Scientist: The target is an Arc family DNA-binding protein from Enterobacterales: MNKMARTDPVFNLRMPSEMKDELAERAKRNGRSMNSEIVQILEDALSGESLNMDAEFLEVFNQATHAQHDTIEEFDAVNEKVDWLINKLMEKIDKESANVRALLKAKQKYAIKKPT

The starting minibinder is: DIAKVDKMFKEFDKASGKSPRAALKTLRKIKQYLRKQRKSGGMSPKELFAALLRLLKFLAPFFQ

Folding the sequences together gives this model.
Amino acid sequence: MNKMARTDPVFNLRMPSEMKDELAERAKRNGRSMNSEIVQILEDALSGESLNMDAEFLEVFNQATHAQHDTIEEFDAVNEKVDWLINKLMEKIDKESANVRALLKAKQKYAIKKPT
Amino acid sequence: DIAKVDKMFKEFDKASGKSPRAALKTLRKIKQYLRKQRKSGGMSPKELFAALLRLLKFLAPFFQ
Repeated sequence: MNKMARTDPVFNLRMPSEMKDELAERAKRNGRSMNSEIVQILEDALSGESLNMDAEFLEVFNQATHAQHDTIEEFDAVNEKVDWLINKLMEKIDKESANVRALLKAKQKYAIKKPT
Repeated sequence: DIAKVDKMFKEFDKASGKSPRAALKTLRKIKQYLRKQRKSGGMSPKELFAALLRLLKFLAPFFQ
């Protein structure tokens, strides 16, 4: 697990004043510095481990966890639901990875400059 | 058998430290193994359900 260190690289980021104020308010609510709040947002976006799934996915998950489990037919039905759930998670991960790569490319295009 | 299932879940714990995609591939392998045990009769329905429910519990970190 990596810690935020004071010797880490620094970027200067230009943003609208309203965005800065909103980030500062979020950081205060979360008990963090503004820098730590921004880093947390970027870490969440880059990791892709926090996947937001739609209502259909959650319903299928609930059906699978509450299904009867005394017969082979019941096992087969749950097994198909589990396969569907895994496939949907795989698809979501692939989409989120592509979104993260697109955001990194956009960041490079906007003149984000290192401090001199 | 149940001991092999436990070993596969331990391998999943290692895979989850690498990436969500690797973790999901490992979960799919566990599901395929349970499917084979069901066809061969190597595990009872209760054992198969317990393993499948354990597999579902490992899906929970991917929900938000």

Colleague: All structures and effects on binding here are model predictions, not measurements.

Scientist: What does F12->Y/K31->R/R35->K/L53->R do? Binder K31 contacts target N79, V82 and D83; the others touch little or nothing.

Colleague: Computed binding goes up sharply, making this the template. R31 keeps those partners, K35 pairs with target E80, and R53 engages target A64 and D70. Added salt bridges to this acidic surface probably help, though no swap is isolated.

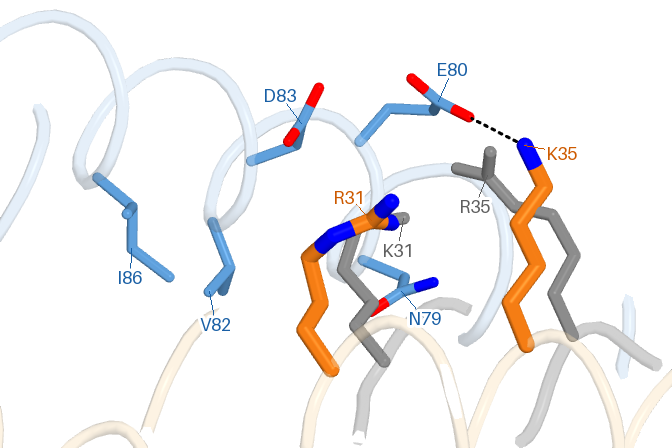
K31->R/R35->K near target N79, E80 and D83, with old side chains gray, new ones orange and target residues blue. These views use one predicted model apiece and draw its polar contacts as dashes; some don't hold up in repeat predictions, and the text doesn't count them.

Scientist: And D1->S, at the binder's tip, with no lasting target contact?

Colleague: It ranks higher and is carried forward. S1 also stays off the target, so contacts don't explain the gain.

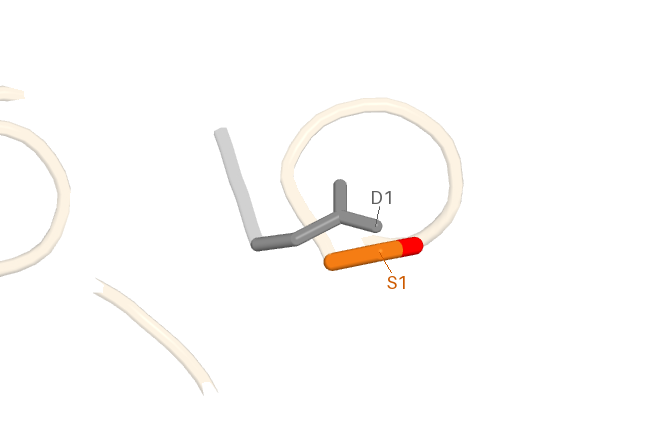
D1->S, with no target residue nearby.

Scientist: How about R31->K/S44->T/L59->I/F62->L? R31 bridges target E80 and D83, L59 touches target L85 and I86, F62 meets target L51 and L89, and S44 is free.

Colleague: This mutant is expected to be a much weaker binder. K31 loses target E80 and the hydrogen bonds to N79, while I59 shifts to target F61. Lysine may be unable to sustain arginine's broader bonding network.

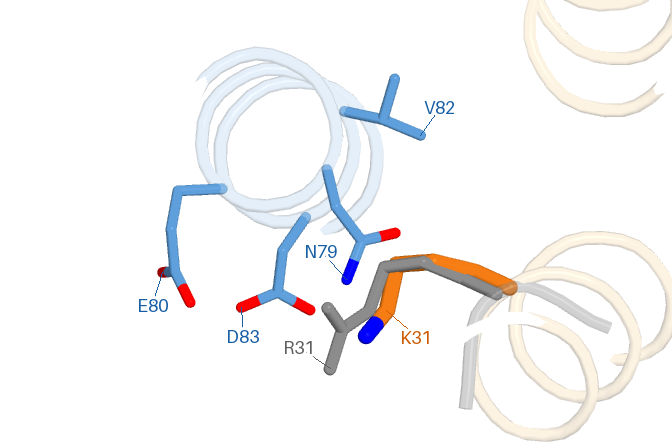
R31->K beside target N79, E80 and D83.

Scientist: What about F63->T alone? That ring nestles among target M53, F57, L58 and F61.

Colleague: It is predicted to diminish binding. T63 retains only target F61, and is probably too small and polar for this hydrophobic patch.

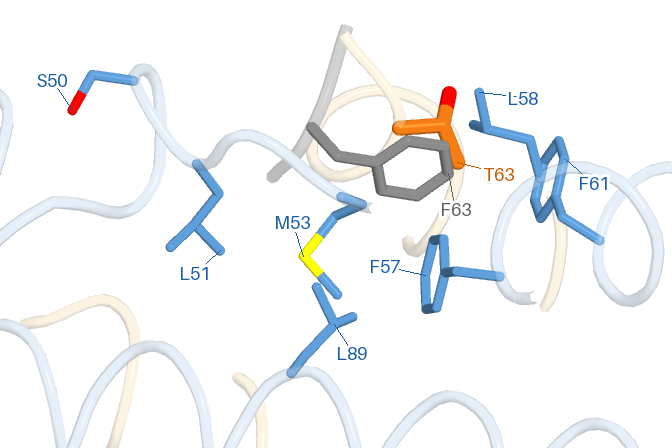
F63->T with target M53, F57, L58 and F61.

Scientist: And R31->L, where binder helix 2 meets target N79, E80 and D83?

Colleague: Computed binding drops steeply. The binder docks differently, placing L31 against target L89, M90 and I93. That suggests arginine's polar bonds help set the binder's position.

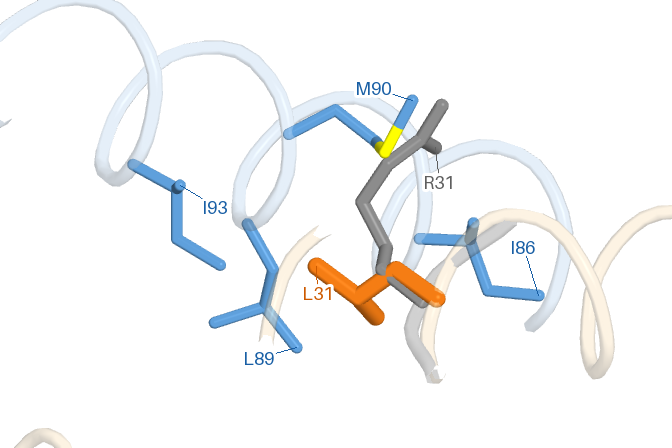
R31->L near target L89, M90 and I93, with the old binder laid onto the new pose.

Scientist: Take R31->Y/R38->M/L48->H/F63->Y. Besides the R31 network and F63 patch, this involves R38's salt bridge to target D76 and L48's contact with target F75.

Colleague: It is far less likely to bind, by the model, which finds no reliable arrangement. Losing two positive charges while making hydrophobic sites more polar may be responsible.

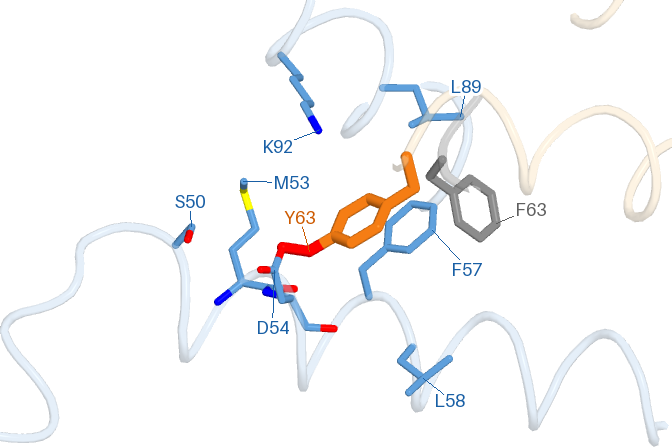
F63->Y near target M53, F57 and L58.

Scientist: What of I2->V/R21->Y/R28->S/F63->M? I2 is off the interface, R21 pairs with target D94, R28 hydrogen-bonds to target N87, and F63 fills its patch.

Colleague: It ranks far lower. Both polar links vanish, although Y21 lies against target M90, I93 and D94, and M63 keeps only target F57 and F61. Any of these losses could matter.

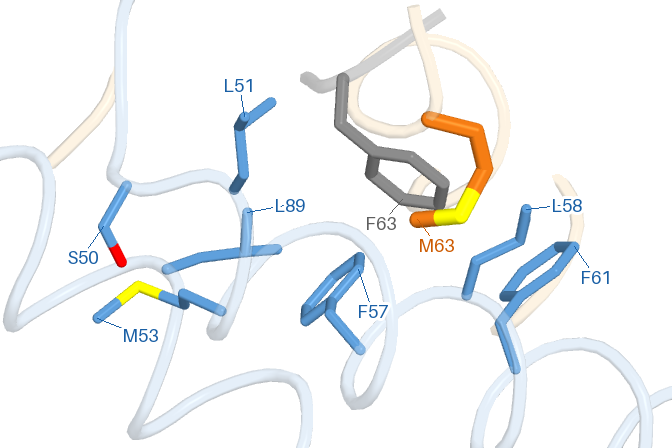
F63->M with target M53, F57, L58 and F61.

Scientist: And R38->A/L48->F/L55->F/L59->K? In order, the old residues contact target D76, F75, V82, and L85 with I86.

Colleague: A much weaker binder is expected, with no dependable docking. Plausibly, alanine forfeits a salt bridge, the rings crowd the interface, and lysine puts charge against hydrophobic residues.

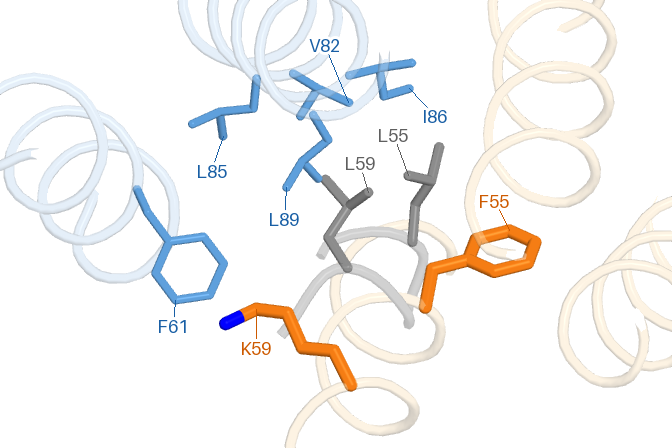
L55->F/L59->K laid onto the earlier pose, near target V82, L85 and I86.

Scientist: How does L34->Y/R38->W/L48->W/F62->E fare? L34 grazes target F75, R38 and L48 rest against it, and F62 covers target L89.

Colleague: Computed binding falls a long way, and placement becomes uncertain. Three large rings may overcrowd target F75, and glutamate is a poor partner for leucine.

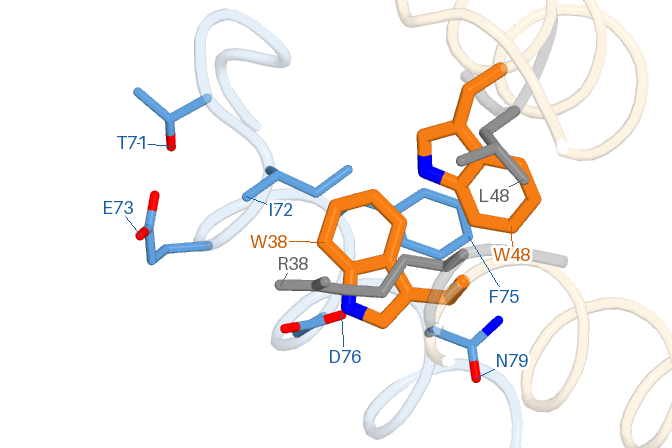
R38->W/L48->W laid onto the earlier pose, near target I72, F75 and D76.

Scientist: Consider L24->I/K25->Y/L34->G/L56->F. L24 touches target L89 and M90, L56 sits among target F61, A64, T65 and V82, and the other two make glancing contact.

Colleague: By the model, it is much less likely to bind, and no trustworthy complex emerges. Phenylalanine may not fit leucine's space, and glycine may loosen binder helix 2.

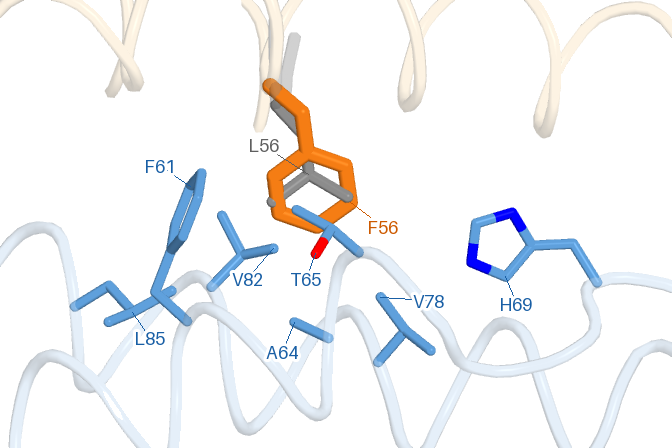
L56->F among target F61, A64, T65 and V82.

Scientist: What about D6->N, off the interface in binder helix 1?

Colleague: It ranks about level, so the template stays. N6 makes no lasting contact either, suggesting this charge matters little.

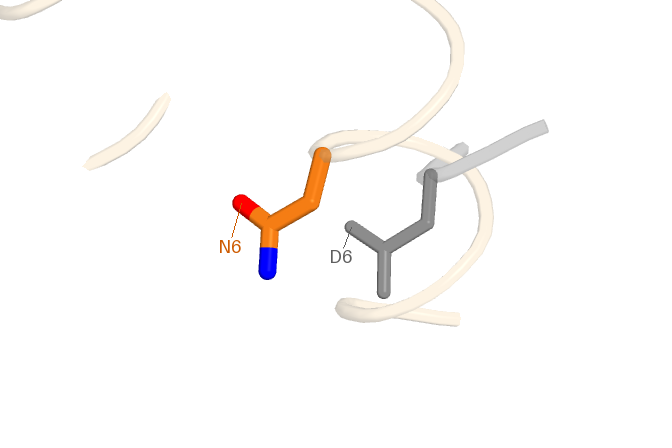
D6->N, with no target residue close by.

Scientist: And R31->K/L48->A/F62->L/F63->M? These face the target's acidic stretch, F75, L89 and the patch around F57, respectively.

Colleague: It is predicted to diminish binding greatly. A48 still reaches target F75, but K31 loses target E80, L62 loses the backbone hydrogen bond to target L51, and M63 covers less. Several anchors seem to erode together.

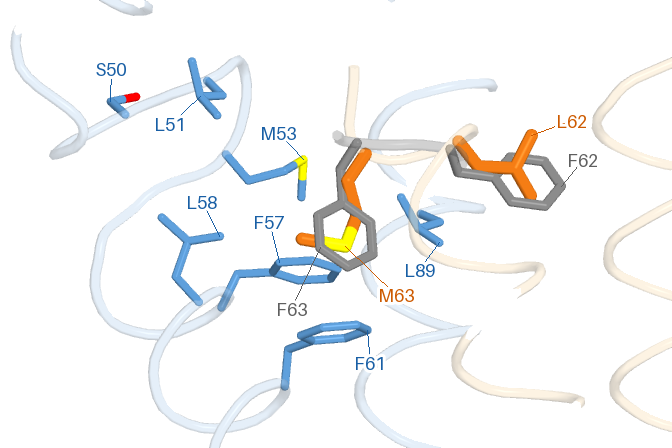
F62->L/F63->M near target L51, F57, F61 and L89.

Scientist: What happens with R21->Y/K35->Y/L48->W/F63->W? R21 and K35 pair with target D94 and E80; L48 and F63 meet target F75 and the F57 patch.

Colleague: The mutant ranks much lower. All four rings make contact, and Y21 hydrogen-bonds to target D94, but both salt bridges go and W63 misses target L58. Bulk apparently fails to compensate.

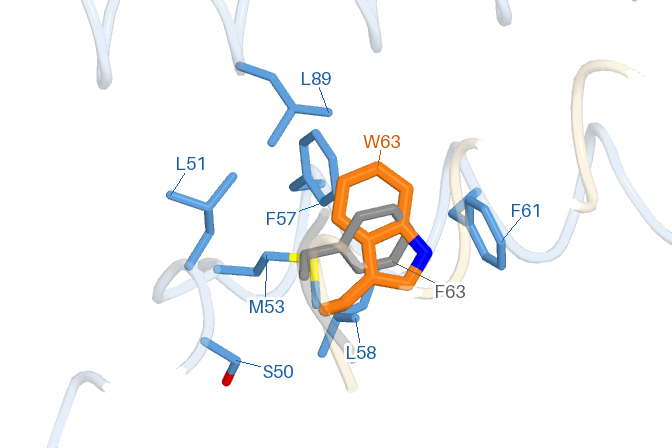
F63->W with target M53, F57, L58 and F61.

Scientist: How about K25->A/P45->L/F58->L/P61->K? K25 and P61 brush target M90 and S50, while the others have no lasting contact.

Colleague: This is predicted to boost binding and becomes the template. L45 now lies against target T71 and I72; the other three touch little or nothing. That packing may help, as may removing two prolines from binder helix 3, but their shares are unknown.

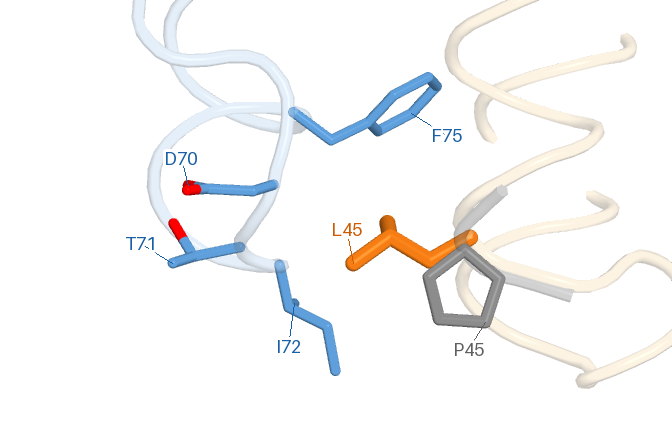
P45->L beside target T71 and I72.

Scientist: And R53->L/L55->M/F62->R/F63->W? In this template they touch target H69, V82, L89 and the F57 patch, respectively.

Colleague: Computed binding goes far down, leaving no credible docking. Adding charge and bulk at the binder's paired phenylalanines may disrupt their hydrophobic fit.

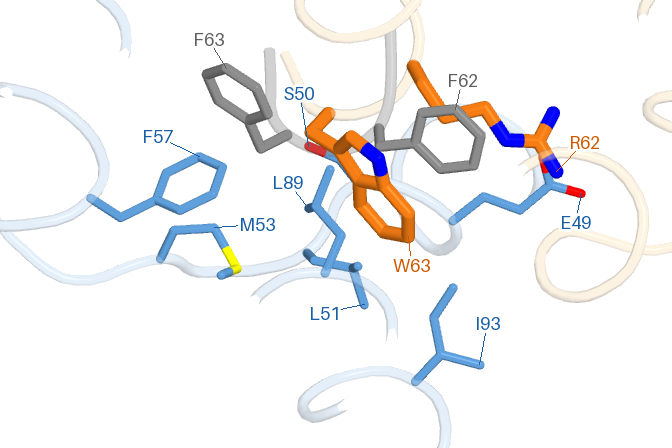
F62->R/F63->W laid onto the earlier pose, near target L51, F57 and L89.

Scientist: What does K35->R do? The lysine pairs with target E80.

Colleague: Predicted binding is essentially unchanged, so K35 stays. Arginine forms the same salt bridge, suggesting either positive residue serves.

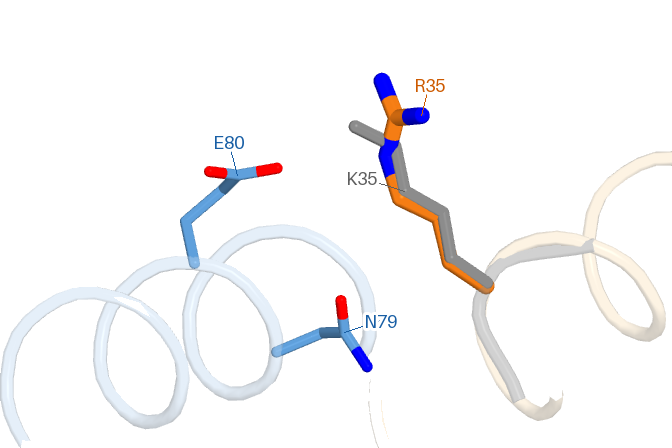
K35->R beside target N79 and E80.

Scientist: Which design comes out best?

Colleague: The one carrying D1->S/F12->Y/K25->A/K31->R/R35->K/P45->L/L53->R/F58->L/P61->K. It ranks far above the start, with a confidently predicted interface: SIAKVDKMFKEYDKASGKSPRAALATLRKIRQYLKKQRKSGGMSLKELFAALRRLLKLLAKFFQ

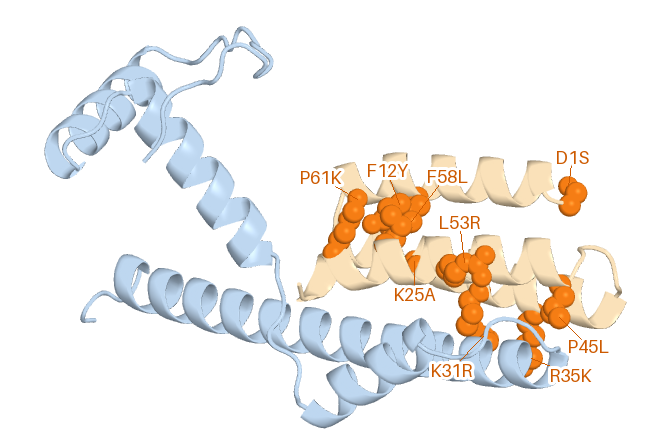
The final complex, with the target pale blue, the binder pale orange and changed side chains as orange spheres.

Scientist: So what does this target want from a binder?

Colleague: The predictions favor positive side chains along binder helix 2: R21 for target D94, R31 for target N79, E80 and D83, lysine or arginine at 35 for target E80, and R38 for target D76. Binder R28 adds a hydrogen bond to target N87.

Alongside these, they favor a hydrophobic binder face, with leucines at 24, 45, 48, 52, 55, 56 and 59, and phenylalanines at 49, 62 and 63. Single swaps support R31 and F63 most directly; the rest relies largely on contacts and combined swaps. The predictions argue against trading salt bridges for bulk, shrinking F63, or putting charges or larger rings into the middle of that hydrophobic face.